The target is a putative phosphatase-like protein.

Target sequence: MSKTYKGVVLEFYHGDITKLEVDAIVNAANTKLVMGGGVAGAIKRAGGVEIEKEAVAKGPIKIGEAVETTAGRLKAKYVIHTPTMELDFKTDENKIRLAMKAALNKAKELDIRSIAFPALGTGVGGFSKAEAAKIMIEEIKKVIDEGTSLERIVLADISAEQVEEYRKKAEELL

Starting minibinder, 77 residues: DINFPLETKRDLHQIFKEFYEDVKEHFIDQVDPQLVKDLQGVIQAIEGGQLTNAVINEGVRIIEKLQLQIFLVSKNQ

The two are predicted to dock like this:
């Protein structure tokens, strides 16, 4: 399922983000960039430990910042690491919005054409799937409206409910 | 202590198991073995029926300490 907005294709993908072929896969990180579980763990298991080693060497970073690493065995050029929390497992709307802004700005800096996002803040952070989708779509809209090198944005999740929220918010806001 | 919804507690249980295996595979000789044992104890308590806010918060605190140790070890490599 997809939607096109001002020439950019938004794909709503129910599945494993680590299997996608894109220029960058986004990691919903912590500020220390340690990767062991959730999406970060999946990226490390699929892509290799060197992704974490590179990320930690560039960290720590603040919420509102992002760093790129190589993507190891993933079918991507980069992993973009953007923290949604410190090591305390606490997130909120502002942290999610700052993380989205940081990841999208890094994508612009890298001049990439395609990017895949996991849901930000909804797993261990316990943030609402609907509200996370709303925030993510709002920030994507702003970047497309301002002009972007991105041609394809994949919104991915293993939860069908999360993917449906992406689709609903895209229809509502774009 | 954070108040976790039930769905979040179940997600954290899975994440604790994933993290435990990651630590055993990659950092077992570089982190405090008591923290690894404590995390295993939390996982066993959950699997024995104690999917409670108190047990989940204990797991979160243990993982925070392990993640800090992993960060420090990884900076030295």
């Amino acid at each position: 399922m997809s939607k096109t907005y001002k020439g950019v294709v938004l794909e709503f993908y129910h599945g494993d983000i680590t299997k996608l072929e894109v220029d960058a896969i986004v990691n919903a990180a912590n500020t220390k960039l340690v990767m062991g579980g959730g999406v970060a763990g999946a990226i490390k298991r699929a892509g290799g430990v060197e992704i974490e080693k590179e990320a930690v060497a560039k960290g720590p970073i603040k919420i509102g910042e992002a760093v790129e690493t190589t993507a190891g065995r993933l079918k991507a050029k980069y992993v973009i690491h953007t923290p949604t929390m410190e090591l305390d497992f606490k997130t909120d709307e502002n942290k999610i919005r700052l993380a989205m802004k940081a990841a999208l700005n890094k994508a612009k800096e890298l001049d990439i054409r395609s990017i895949a996002f996991p849901a930000l803040g909804t797993g261990v952070g316990g943030f609402s799937k609907a509200e996370a989708a709303k925030i993510m779509i709002e920030e994507i809209k702003k970047v497309i409206d301002e002009g972007t090198s991105l041609e394809r944005i994949v919104l991915a999740d293993i939860s069908a409910e999360q993917v449906e929220e992406y689709r609903k918010k895209a229809e509502e806001l774009l | 202590d954070i108040n976790f919804p039930l769905e979040t507690k179940r997600d954290l249980h899975q994440i604790f198991k994933e993290f435990y295996e990651d630590v055993k595979e990659h950092f077992i000789d570089q982190v405090d073995p008591q923290l690894v044992k404590d995390l295993q104890g939390v996982i066993q308590a959950i699997e024995g029926g104690q999917l409670t806010n108190a047990v989940i918060n204990e797991g979160v605190r243990i993982i925070e300490k392990l993640q800090l140790q992993i960060f420090l070890v990884s900076k030295n490599q």

All structures and effects on binding described here are computed, not measured.

The first candidate carries T8W in helix 1, and predicted affinity falls sharply. Binder T8 only grazes target G123, V124 and G126, and with tryptophan there the binder has no reliable modelled pose. A bulky indole may not fit so close to this glycine-rich loop. The starting design remains the incumbent.

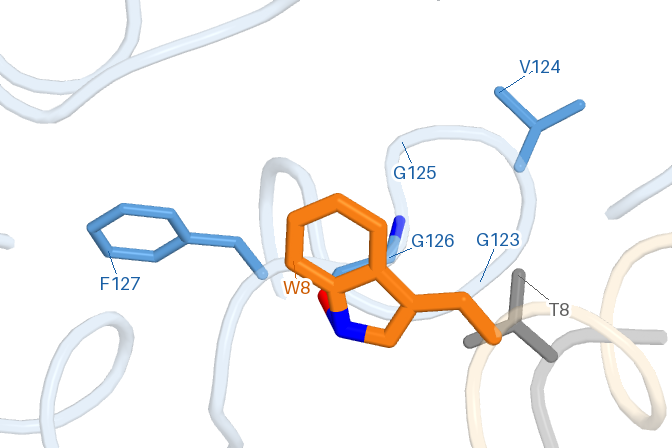
T8W near target G123, V124, G125, G126 and F127, with the old side chain in gray, the new one in orange and target residues in blue. In every panel, a dashed line is a polar contact in that particular model; the discussion ignores those that don't recur across predictions.

I15M, also in helix 1, is computed to be favorable. The isoleucine rests against target G37, G38 and V124, whereas methionine gives up G38 and reaches F89. Binder D11 also gains contact with target G123. The longer nonpolar side chain probably fills the space beside target F89 and V124 more fully. This candidate becomes the incumbent.

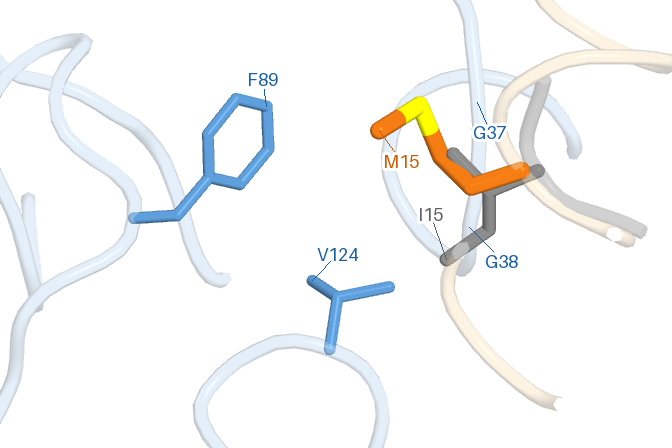
I15M with target G37, G38, F89 and V124.

For Q67W in helix 3, the predicted effect is negative. Tryptophan keeps the glutamine's contacts with target V34 and L87 and adds F89, while binder I2 and E64 also reach F89 and binder L68 meets target K32. In helix 1, however, D11 leaves target G123, D22 leaves target G36, and E18 loses its hydrogen bond to the backbone of target G38. The large ring may add packing at the cost of unseating helix 1. Q67 stays.

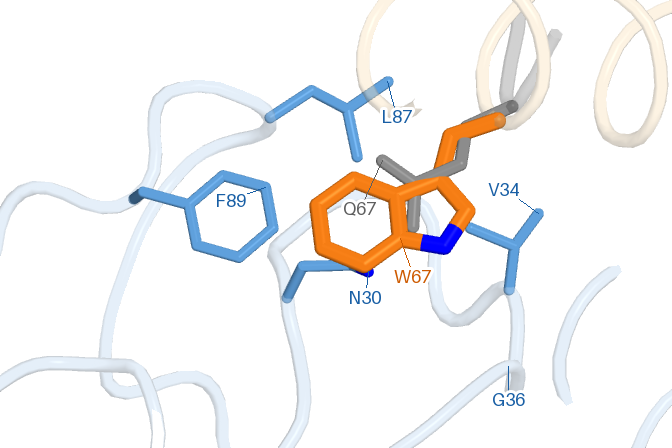
Q67W among target N30, V34, G36, L87 and F89.

I2E, in the binder's N-terminal loop, leaves predicted affinity about level. Glutamate lies against target K90 as isoleucine does and adds a salt bridge to it, while binder L12 loses contact with target F89. The gain and loss may cancel, or the ion pair may be worth little in competition with water. The incumbent keeps I2.

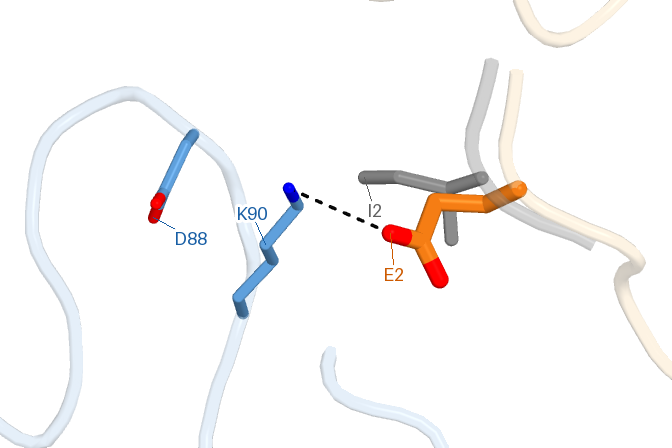
I2E beside target D88 and K90.

The candidate L12F/K75Y/Q77P is expected to be a much weaker binder. In helix 1, F12 touches target F89 and V124 just as leucine does. In helix 3, Y75 still meets target V56 but lacks the lysine's hydrogen bonds to the backbone of V56, A57 and G59. At the C-terminus, P77 loses the glutamine's faint contact with target K53. The missing hydrogen bonds are a plausible cause, but the replacements cannot be judged separately, and none is kept.

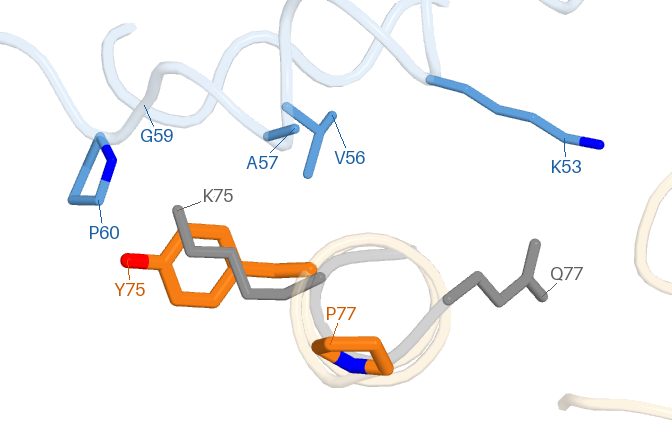
K75Y and Q77P with target K53, V56, A57, G59 and P60.

With L12P/V60F/L68K, the predicted effect is strongly negative. In the incumbent, L12 contacts target F89 and V124, V60 contacts F89, and L68 contacts L87, but the candidate cannot be placed on the target with confidence. Proline could disrupt helix 1, phenylalanine could crowd target F89, and lysine brings charge to a nonpolar contact. Any of these might be responsible, and the incumbent stands.

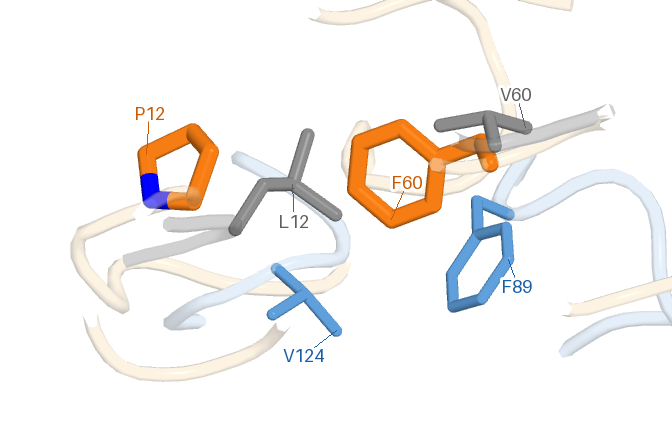
L12P and V60F laid onto the earlier design's pose, with target F89 and V124.

Predicted affinity falls steeply with K75L. Leucine cannot replace the lysine's hydrogen bonds to the backbone of target V56, A57 and G59, and it only brushes V56. Binder F71 gains target V34, but the helix 1 contacts of D11, E18 and D22 with target G123, G38 and G36, respectively, disappear. This suggests a shift of the binder as a whole, beyond the local loss of bonds. K75 is retained.

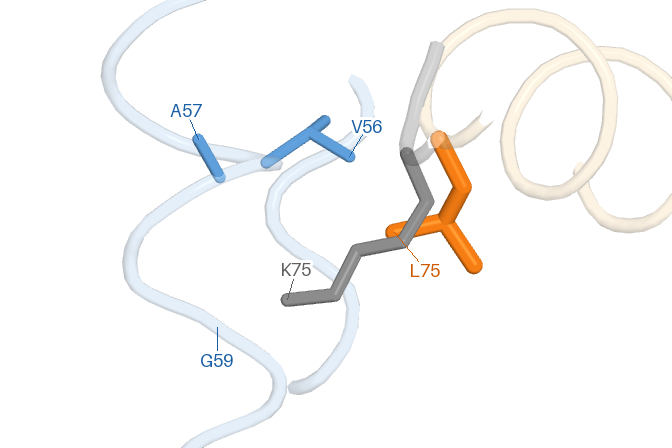
K75L next to target V56, A57 and G59.

D22L in helix 1 is computed to be highly unfavorable. The aspartate sits against target G36 and forms a salt bridge with target K44, while the leucine candidate has no dependable pose. A branched nonpolar side chain may crowd this spot or leave the target lysine without a polar partner. The replacement is dropped.

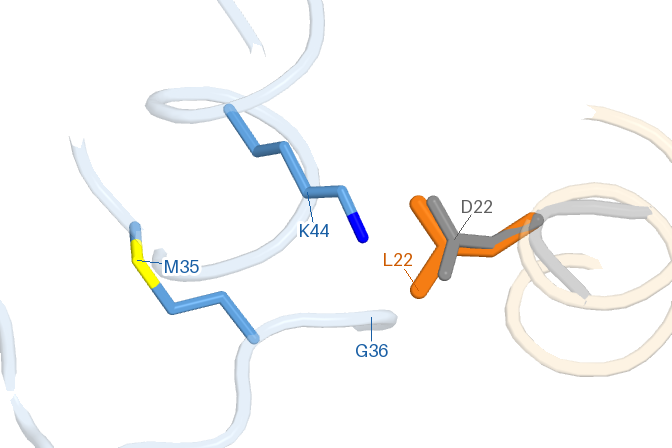
D22L laid onto the earlier design's pose, with target M35, G36 and K44.

The predicted effect of L6I, early in helix 1, is neutral. Neither side chain makes a lasting contact with the target. Neighboring binder E7 loses its salt bridge to target K129, which hints that this pair contributes little. The incumbent is unchanged.

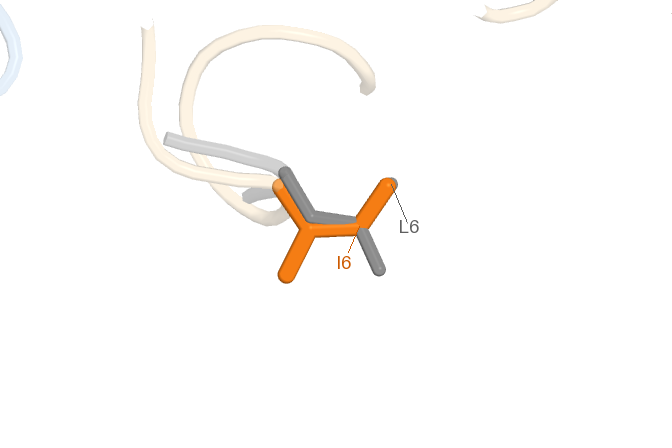
L6I, with no target residue close enough to be drawn.

With M15F, predicted affinity rises. Phenylalanine touches the same target residues as methionine, G37, F89 and V124, so the contacts alone do not explain the gain. A rigid aromatic ring may fill the space more snugly and lose less freedom on binding than a flexible methionine. The F15 candidate is now the incumbent.

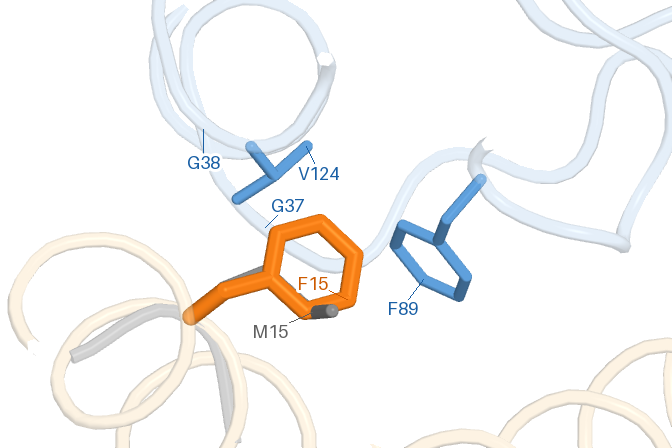
M15F with target G37, G38, F89 and V124.

I2R/E64K/S74L is expected to give a stronger binder. R2 keeps the contact with target K90 and adds hydrogen bonds to the backbone of target D88 and F89. In helix 3, K64 has a looser contact with target L87 than the glutamate, while L74 spans target E52 and V56, where serine meets only V56. Binder L68 settles against target L87, and binder T8 leaves target V124. The new hydrogen bonds and broader packing could both help, but no replacement is isolated. All three pass into the new incumbent.

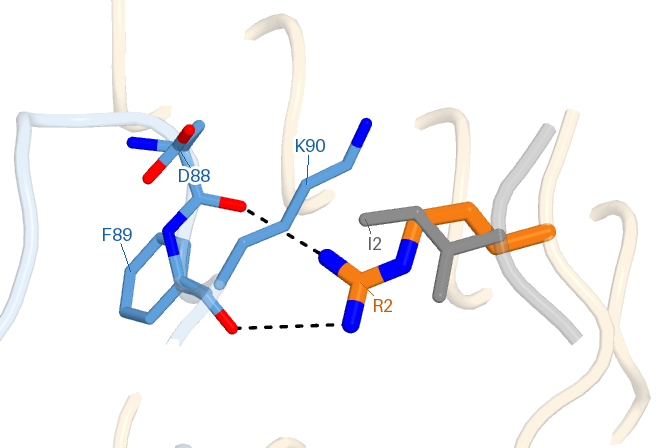
I2R beside target D88, F89 and K90.

L74R makes little difference to predicted affinity. Leucine lies against target E52 and V56, and arginine keeps V56, touches K53 and forms a salt bridge with E52. It also brings its positive charge close to target K44 and K53, so repulsion may offset the attraction. L74 stays.

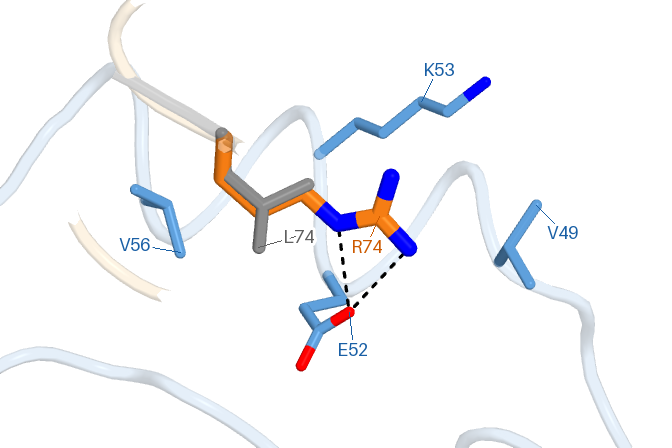
L74R among target V49, E52, K53 and V56.

D11N in helix 1 is computed to be roughly neutral. Aspartate contacts target G123 and V124. Asparagine stays against G123 and hydrogen-bonds to its backbone, but no longer reaches V124. This looks like an even trade, and the incumbent keeps D11.

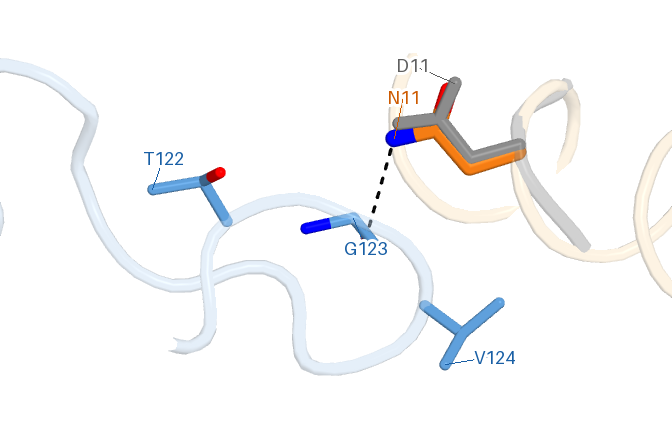
D11N near target T122, G123 and V124.

The D22S candidate is expected to bind about as well as the incumbent. Serine replaces the salt bridge to target K44 with a hydrogen bond and loses the packing against target G36. Meanwhile binder E18 gains a salt bridge to target R45, and the backbones of binder F19 and target G36 form a hydrogen bond. Taken with D22L, this suggests that the position needs a small polar side chain, though not necessarily a charged one. D22 is kept.

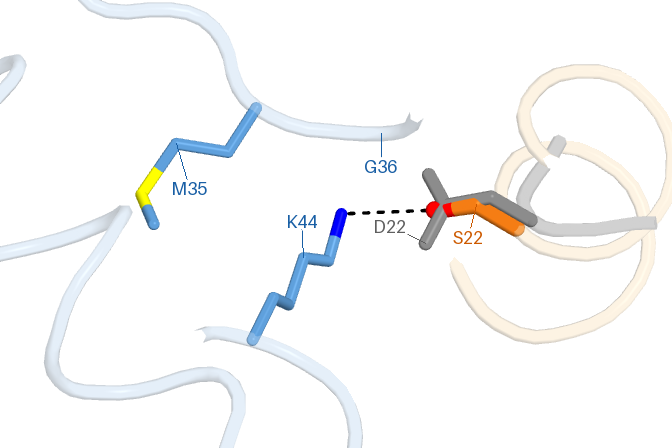
D22S with target M35, G36 and K44.

Predicted affinity holds steady with H26I in helix 1. Histidine and isoleucine both rest on target V49, so this contact apparently does not depend on the imidazole ring or its polarity. The replacement is not carried forward.

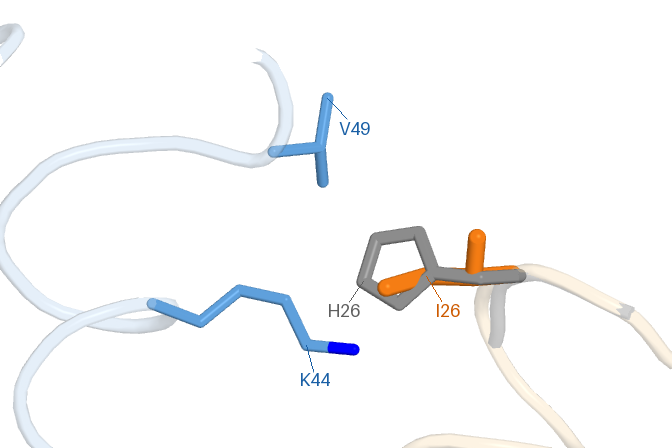
H26I beside target K44 and V49.

For K75T, the predicted effect is negligible. Threonine loses the hydrogen bonds to the backbone of target V56, A57 and G59 and only skims V56, while binder D22 gains packing against target K44. K75L loses the same bonds at a large predicted cost, so their loss alone cannot explain that result. A small polar residue may be easier to accommodate, or the present incumbent, with its later replacements, may depend less on this site. K75 remains.

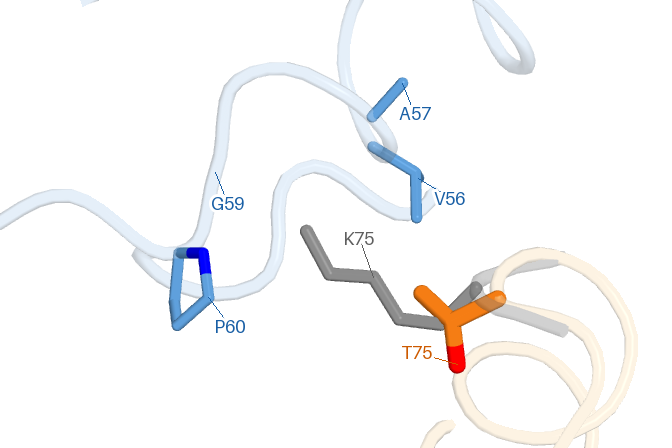
K75T next to target V56, A57, G59 and P60.

The best design overall is the incumbent that differs from the start by I2R/I15F/E64K/S74L. It has a confidently modelled interface and is expected to be a far stronger binder than the starting design.

Final sequence: DRNFPLETKRDLHQFFKEFYEDVKEHFIDQVDPQLVKDLQGVIQAIEGGQLTNAVINEGVRIIKKLQLQIFLVLKNQ

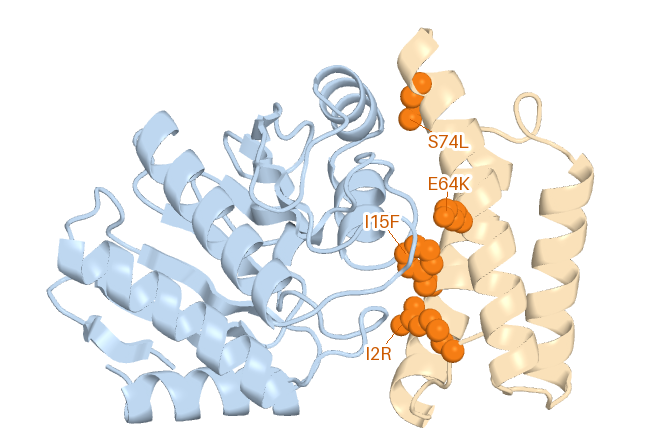
The whole final complex, with the target in pale blue, the binder in pale orange and the side chains that differ from the start as orange spheres.

The predictions favor a binder that covers target F89 and V124 with nonpolar side chains. Binder position 15 gives the clearest evidence, with phenylalanine ahead of methionine and methionine ahead of isoleucine, and binder L12, V60 and I63 complete this patch. Helix 1 also follows the target's glycine-rich loops, with T8 and D11 beside target G123 to G126, and E18, F19 and D22 beside target G36 to G38. Here the predictions favor a small residue at position 8 and a small polar partner for target K44 at position 22.

Along helix 3, binder Q67 and L68 meet target L87, while F71, L74 and K75 gather around target V56. Lysine suits position 75, and threonine is tolerated in the final design. Arginine at position 2, bonding to the target backbone, and leucine at position 74 are favored as part of a set with K64. Added salt bridges at positions 2 and 74 bring no predicted gain, and positions 6, 11 and 26 accept the replacements tried. The predictions argue against tryptophan at 8 or 67, leucine at 22 or 75, the sets L12F/K75Y/Q77P and L12P/V60F/L68K, and, more broadly, changes that loosen helix 1 from the target's glycine-rich loops.